# Minibinder substitutions against a Kaistella HIT family protein

The target is a histidine triad (HIT) family protein from Kaistella. Its binding site consists mostly of loops, with some helical residues, and mixes hydrophobic and charged side chains.

Target sequence: MASIFTKIVKGEISAYVIAEDAENLAFLDAMPLVEGHTLVIPKEETDFIFDLESEAYKNLWAFAQKVAKKLEVAYPAKRIAVAVVGLEVPHAHIHLIPISKMEDMNFKNARLEFSEEEYKRIQQRIVNSEALNL

Starting minibinder, 94 residues: QSIFEAMKTVPPRYFFWVANQGQFEAERELKETDDPEEQALLREIIELFKALKASAAKRLASGGSFSSFSPEEERLYKKLVDAIDKYLEFKRKQ

The two are predicted to dock like this:
């Protein structure tokens, strides 16, 4: 059975997409720790992130860097924390988490609830944030 | 396959990743109907999604895992599936 993230890549399940390139997708986490909590995934379904082919691995992290810069523009008072866990979905994913303090990225924290309108507003804020590409 | 059909077959460990989509779809459908029977079915679905998410949030806050449903979540999920089936049957008859 395809992973839930593969279903999102195929458009079978919607997501609040932040960014996309030929090999990678970024979208808002459905169980966010904080506003702007974003997942970055390769479109190719690989369980363990470190099993990705070398070029795909490099491209995933380069894409994650671009997404993190967009998040920094959207949330300028925050640091974008990065985590790889990989226990709940057998599809490689990078967490990008706008934090102000260490405990903001504690995965045992209560998760935030957003309305559909709030999710759309958060998505638009981030999508409309242009990072300098150098 | 509609998001409602998908919710009936999503493994427990993935349910809460997509629960918002199911709830938001039911909320959108509720805004677009004046039929009291359809409204009642959709309100039940919305409340069951909310109840499931509230239970999951409590378990997660206390260090729980989403690898399976809790006994309370199993009961609520069965009610959700039944409510979805009733709603889909109602729509099929329109």
């Amino acid at each position: 059975m395809a992973s839930i993230f593969t279903k999102i890549v195929k458009g079978e399940i919607s997501a609040y997409v932040i960014a996309e390139d030929a090999e990678n997708l970024a979208f808002l986490d459905a169980m966010p720790l904080v506003e702007g909590h974003t997942l970055v995934i390769p479109k190719e379904e690989t369980d363990f992130i470190f099993d990705l082919e070398s070029e795909a691995y490099k491209n995933l992290w380069a894409f994650a860097q671009k997404v993190a810069k967009k998040l920094e523009v959207a949330y300028p008072a925050k640091r974008i924390a990065v985590a790889v866990v990989g226990l709940e979905v057998p599809h490689a994913h990078i967490h990008l988490i706008p934090i102000s303090k260490m405990e903001d990225m504690n995965f045992k924290n209560a998760r935030l609830e957003f309305s559909e309108e709030e999710y759309k507003r958060i998505q638009q804020r981030i999508v409309n944030s242009e990072a300098l590409n150098l | 396959q509609s998001i409602f059909e998908a919710m009936k077959t999503v493994p427990p460990r993935y349910f809460f990743w997509v629960a918002n989509q199911g709830q938001f779809e039911a909320e959108r459908e509720l805004k677009e109907t004046d039929d009291p029977e359809e409204q009642a079915l959709l309100r039940e679905i919305i409340e069951l999604f909310k109840a499931l998410k509230a239970s999951a949030a409590k378990r997660l806050a206390s260090g729980g895992s989403f690898s399976s449903f809790s006994p309370e979540e199993e009961r609520l999920y069965k009610k959700l599936v039944d409510a979805i089936d009733k709603y889909l049957e109602f729509k099929r008859k329109q």

All structures here, and all gains, losses and ties in binding, are computed rather than measured. Each mutant carries binder substitutions made on the incumbent, the best design so far, and is compared with it.

## p.Lys53Arg

With p.Lys53Arg, the binder's predicted hold is neither tighter nor looser. Lys53, on binder helix 3, forms a salt bridge with target Glu113. Arginine keeps the positive charge but only packs against that glutamate. The incumbent stays.

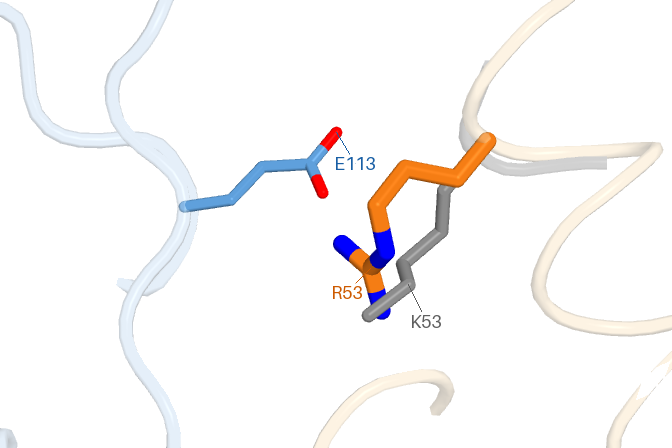
p.Lys53Arg beside target Glu113, with the old side chain gray, the new one orange and the target blue. Throughout, dashed lines are the polar contacts of just the one model drawn; the text counts only contacts that most of the models share.

## p.Arg28Glu

For p.Arg28Glu, the computed verdict is destabilizing for binding. Arg28, on binder helix 2, forms a salt bridge with target Glu116. Glutamate puts two negative charges close together, probably turning attraction into repulsion. Arginine is kept.

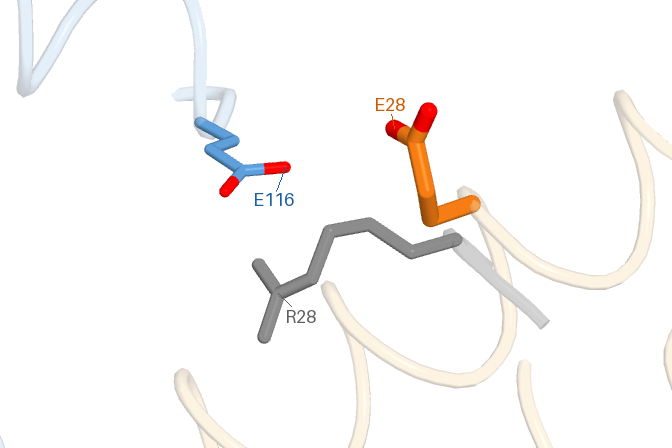
p.Arg28Glu beside target Glu116.

## p.Phe24Asn

When p.Phe24Asn is introduced, the modelled complex is far weaker. Phe24, on binder helix 2, rests against target Ser115, Glu116 and Tyr119. A small polar amide probably cannot replace that ring, though the mutant cannot be placed reliably on the target.

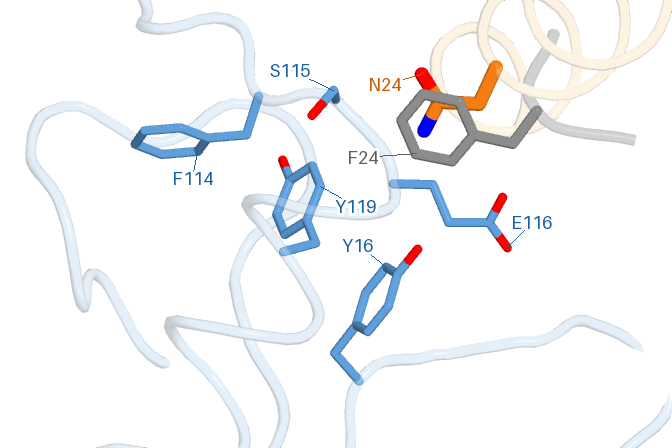
p.Phe24Asn with target Ser115, Glu116 and Tyr119.

## p.Arg13Leu/p.Arg28Gln/p.Phe66Ser

Carrying p.Arg13Leu/p.Arg28Gln/p.Phe66Ser, the binder is predicted to be weaker than the incumbent. Its Leu13, on helix 2, gains packing against target Glu88. However, Gln28 loses the bridge to target Glu116, and loop residue Ser66 loses contact with target Met31. The losses plausibly outweigh the gain.

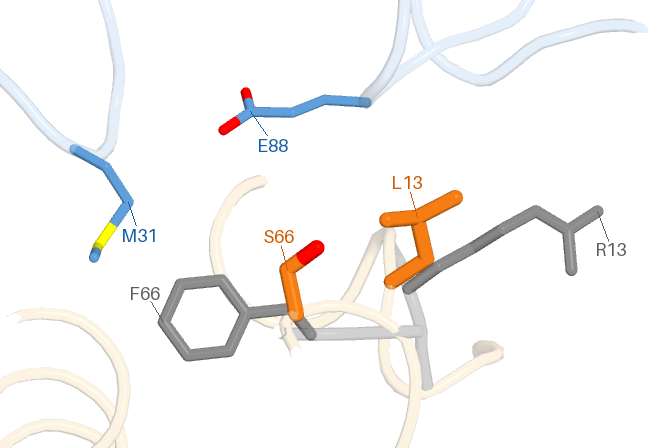
p.Arg13Leu/p.Phe66Ser with target Met31 and Glu88.

## p.Lys53Gln/p.Leu60Glu/p.Phe66Ala

The combination p.Lys53Gln/p.Leu60Glu/p.Phe66Ala seems to diminish predicted affinity greatly. It removes the charge paired with target Glu113 and two hydrophobic side chains covering target Met31, of which Leu60, on helix 3, also meets target Arg111. No dependable binding arrangement emerges, and the three effects cannot be separated.

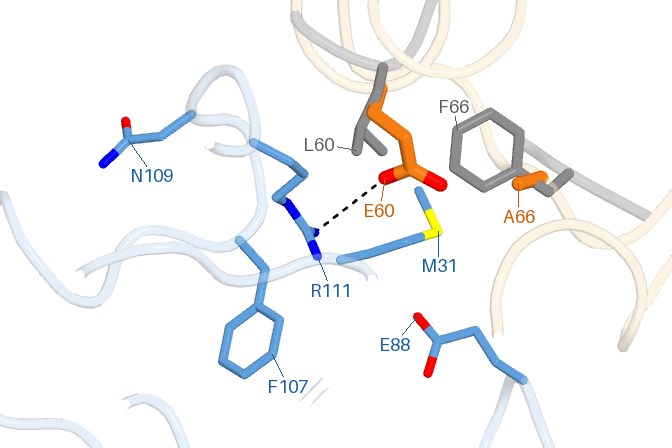
p.Leu60Glu/p.Phe66Ala with target Met31, Glu88 and Arg111.

## p.Asn20Tyr/p.Leu60Asp/p.Phe66Leu

With p.Asn20Tyr/p.Leu60Asp/p.Phe66Leu, the predicted hold is looser. On binder helix 2, Asn20 only grazes the target, whereas tyrosine lies against target Tyr16 and Ala30. Leu66 still reaches target Met31. Asp60 trades packing for a salt bridge with target Arg111 but sits near target Glu88, a possible source of repulsion. The starting design remains the incumbent.

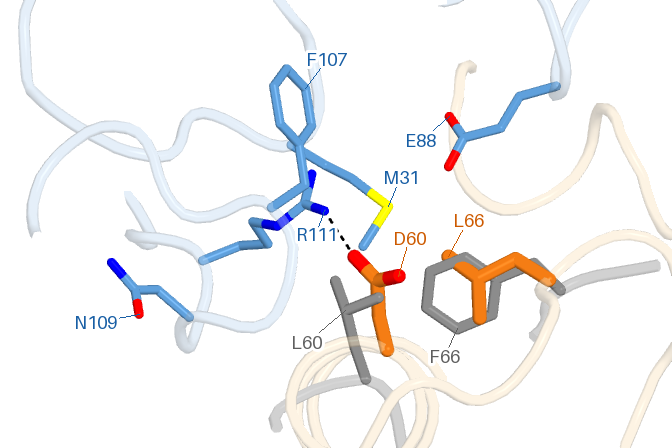
p.Leu60Asp/p.Phe66Leu with target Met31, Glu88 and Arg111.

## p.Tyr14Glu/p.Ala61Gln/p.Ser67Leu

For p.Tyr14Glu/p.Ala61Gln/p.Ser67Leu, the computed verdict is stabilizing for binding. Glu14, on binder helix 2, preserves tyrosine's contact with target Ile4 and adds a salt bridge to target Lys7. Position 61, on helix 3, goes from brushing target Lys108 to packing against target Ala110, while loop residue Leu67 newly reaches target Glu88. Any of these may contribute, and all three are carried forward.

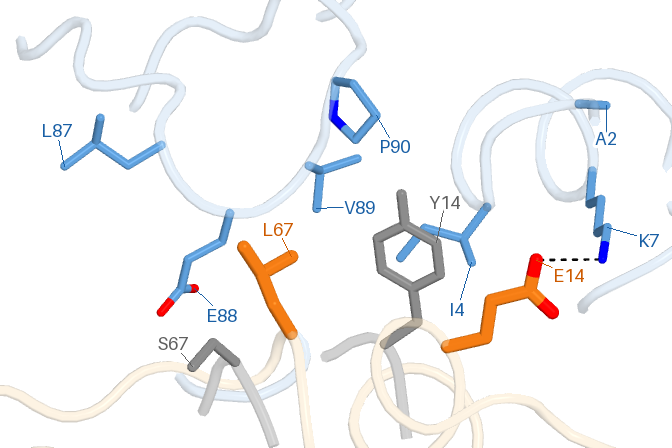
p.Tyr14Glu/p.Ser67Leu with target Ile4, Lys7 and Glu88.

## p.Glu14Arg/p.Asn20His/p.Lys53His

When p.Glu14Arg/p.Asn20His/p.Lys53His is introduced, the modelled complex is far weaker, and its geometry is uncertain. The incumbent's Asn20 and Lys53 make only glancing contacts. Reversing the charge beside target Lys7 is therefore a plausible cause, though it is not tested alone.

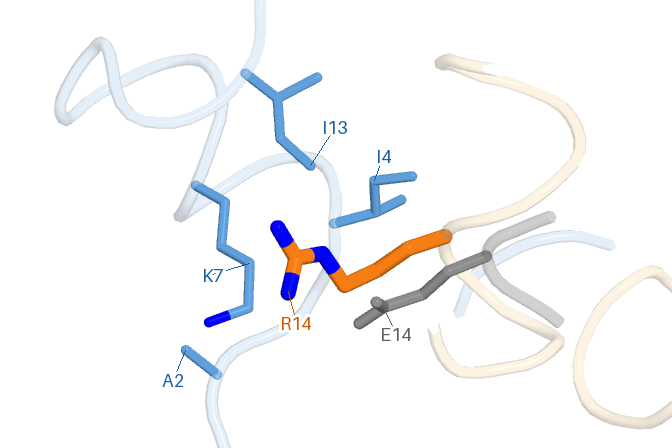
p.Glu14Arg with target Ile4 and Lys7.

## p.Phe16Met/p.Phe24His/p.Arg28Tyr

Carrying p.Phe16Met/p.Phe24His/p.Arg28Tyr, the binder is expected to be much weaker than the incumbent. Its Met16, on helix 2, meets target Met31, where phenylalanine only skimmed target Ala30. His24 hydrogen-bonds to the backbone of target Phe114 but leaves target Ser115 and Tyr119, and Tyr28 loses the bridge to target Glu116. New contacts elsewhere apparently do not compensate.

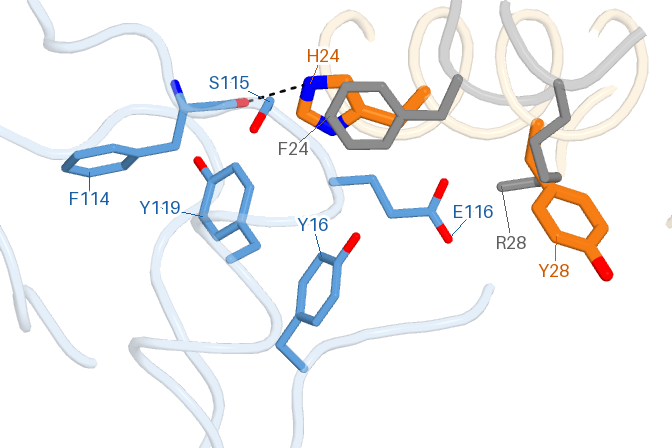
p.Phe24His/p.Arg28Tyr with target Phe114, Glu116 and Tyr119.

## p.Phe24Trp

The substitution p.Phe24Trp seems to diminish predicted affinity. Tryptophan keeps target Glu116 and Tyr119 and exchanges target Ser115 for Tyr16, while binder Gln21 loses its hydrogen bond to target Ser14. The larger ring may shift how the helix sits.

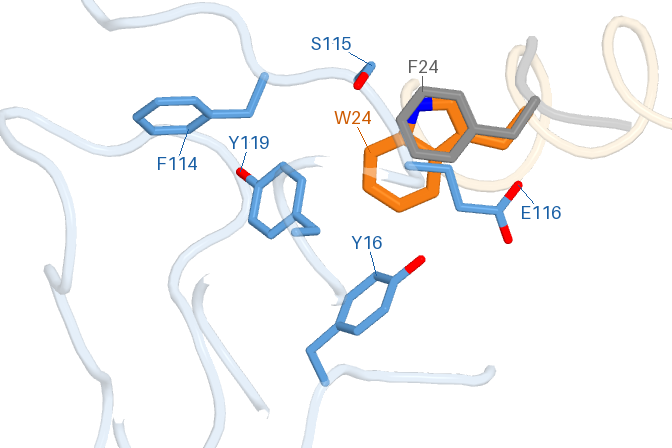
p.Phe24Trp with target Tyr16, Glu116 and Tyr119.

## p.Phe24Ser

With p.Phe24Ser, the predicted hold is far looser. Serine maintains none of the ring's contacts, and binder Val18, Gln21 and Leu60 lose contacts with target Ile13, Ser14 and Arg111, respectively. This spread suggests that phenylalanine helps seat the whole binder, and the incumbent keeps it.

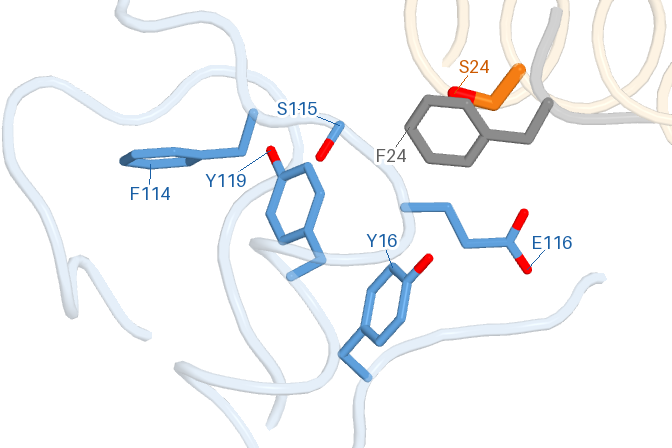
p.Phe24Ser with target Ser115, Glu116 and Tyr119.

## p.Trp17His

For p.Trp17His, the computed verdict is stabilizing for binding. Trp17, on binder helix 2, touches target Ile4, Phe5, Ala30, Leu39 and Val89. Histidine retains Ile4 and Val89, adds target Met31 and hydrogen-bonds to target Glu88. A smaller, polar ring may better suit this hydrophobic patch with its acidic edge. Elsewhere, binder Ala6 gains target Ile13, and binder Gln21 loses its bond to target Ser14. This mutant becomes the incumbent.

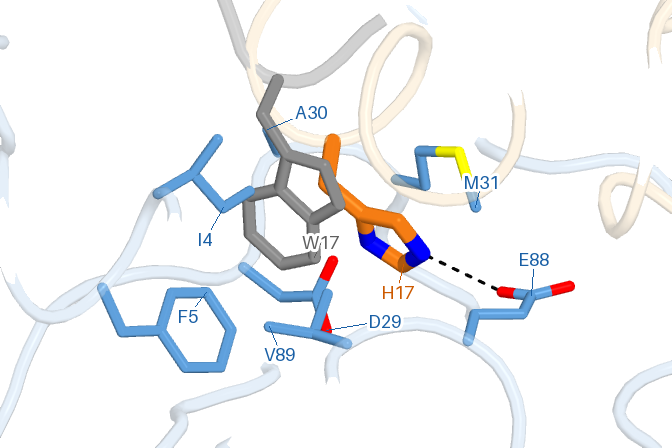
p.Trp17His with target Ile4, Met31, Glu88 and Val89.

## p.Ile3Met/p.Glu14Tyr/p.Phe24Leu

When p.Ile3Met/p.Glu14Tyr/p.Phe24Leu is introduced, the modelled complex is far weaker. In the incumbent, Ile3 on helix 1 meets target Ile13, Glu14 lies against target Ile4, Val89 and Pro90, and Phe24 has its usual partners. The mutant's contacts cannot be assigned reliably. Losing the ring fits the earlier results at position 24, but the other substitutions may matter too.

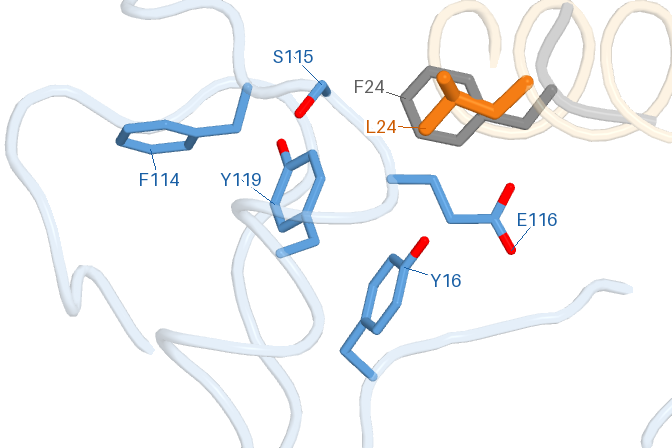
p.Phe24Leu with target Ser115, Glu116 and Tyr119.

## p.Arg13Asn/p.Leu42Ala/p.Phe66Leu

Carrying p.Arg13Asn/p.Leu42Ala/p.Phe66Leu, the binder is predicted to be stronger than the incumbent. Its Asn13 replaces packing against target Glu88 with a hydrogen bond to that residue's backbone. Leu66 stays on target Met31 and bonds to Glu88 through its own backbone. Position 42, on helix 3, has no lasting target contact either way. The new bonds may explain the gain, although binder His17 loses target Ile4. All three substitutions are kept.

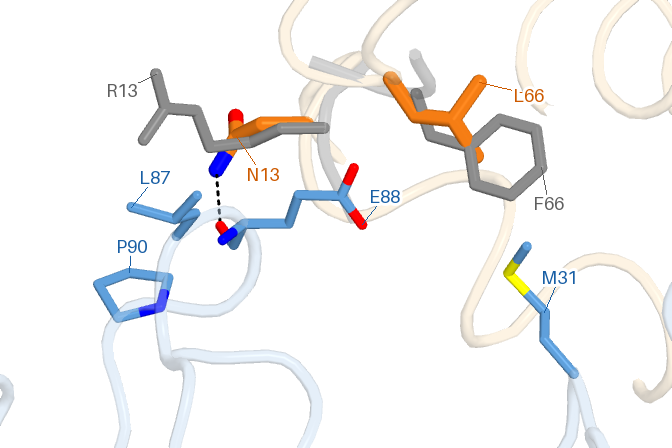
p.Arg13Asn/p.Phe66Leu with target Met31 and Glu88.

## p.Glu14Tyr/p.Gln61Ala/p.Leu66Phe

The combination p.Glu14Tyr/p.Gln61Ala/p.Leu66Phe seems to diminish predicted affinity sharply. Binder Tyr14 leaves target Val89 and Pro90 for Ala2, Ser3 and Lys7. Ala61 meets target Lys108 instead of Ala110, and Phe66 loses the backbone bond to target Glu88. Binder His17 also loses target Met31 and Glu88, suggesting a wider disturbance. The incumbent stays.

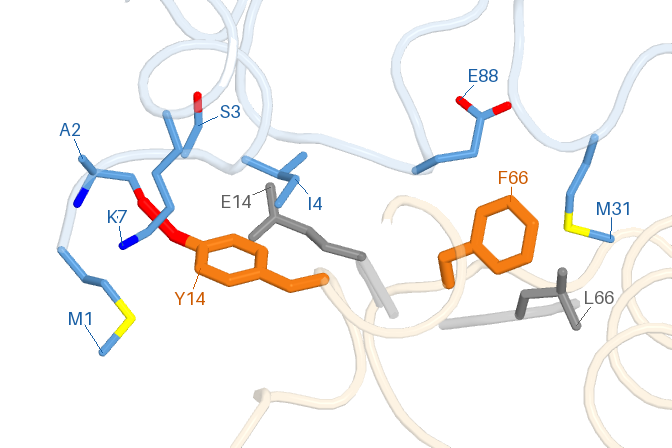
p.Glu14Tyr/p.Leu66Phe with target Ile4, Lys7, Met31 and Glu88.

## p.Asn20Met

With p.Asn20Met, the predicted hold is tighter. In this incumbent, Asn20 hydrogen-bonds to target Tyr119 and the backbone of target Ala30. Methionine instead packs against both and against target Tyr16, which binder Phe24 now also reaches. A flexible hydrophobic chain probably fills this space better. The mutant becomes the incumbent.

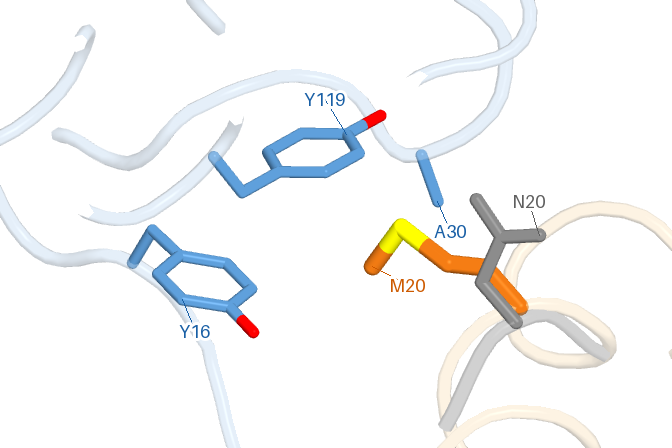
p.Asn20Met with target Tyr16, Ala30 and Tyr119.

## p.Glu32Gln

For p.Glu32Gln, the computed verdict is neutral for binding. Neither side chain at this helix 2 position engages the target consistently, which likely explains why the charge matters little. Glutamate is retained.

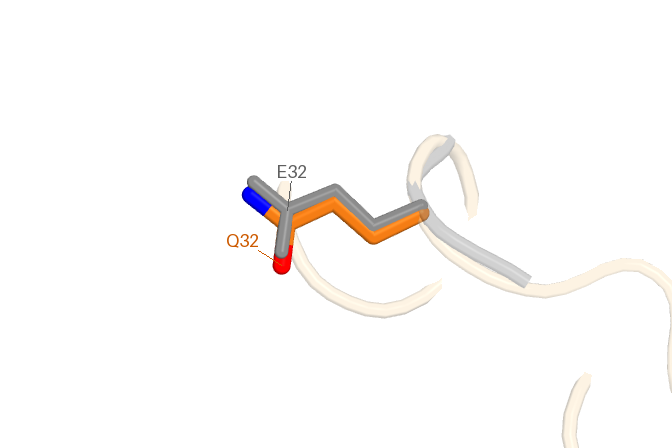
p.Glu32Gln, with no target residue near enough to draw.

## What the target wants from a binder

The best design overall is the p.Asn20Met mutant, which is predicted to bind far better than the starting design. In full, it carries p.Arg13Asn/p.Tyr14Glu/p.Trp17His/p.Asn20Met/p.Leu42Ala/p.Ala61Gln/p.Phe66Leu/p.Ser67Leu.

Final sequence: QSIFEAMKTVPPNEFFHVAMQGQFEAERELKETDDPEEQALAREIIELFKALKASAAKRLQSGGSLLSFSPEEERLYKKLVDAIDKYLEFKRKQ

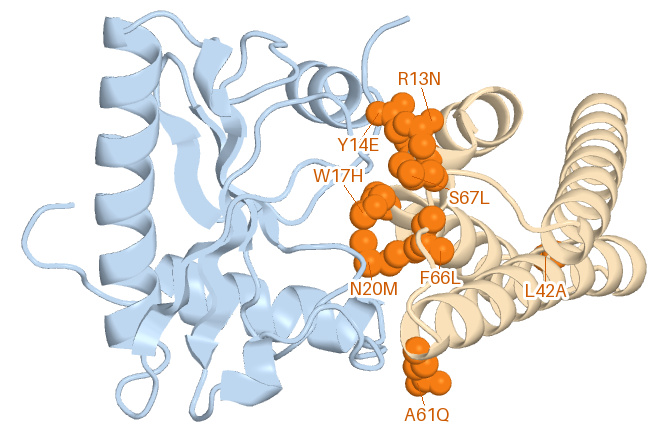
The whole final complex, with the target pale blue, the binder pale orange and substituted side chains as orange spheres.

The predictions favor an interface carried mainly by binder helix 2. Single substitutions support phenylalanine at 24 and hydrophobic methionine at 20 against target Tyr16 and Tyr119, histidine at 17 beside target Met31 and Glu88, and positively charged arginine at 28 opposite target Glu116.

Other preferences rest on combined substitutions and are less certain. Binder Asn13 and Glu14 supply hydrogen bonds to the target's backbone, while leucines at loop positions 66 and 67 together cover target Met31 and Glu88. Binder position 53 accepts either lysine or arginine near target Glu113.

The predictions disfavor a negative charge facing target Glu116, and either small polar residues or a bulkier ring at binder position 24. Acidic residues at 60, and arginine or a return to tyrosine at 14, also appear only in mutants with weaker predicted binding, though always alongside other substitutions.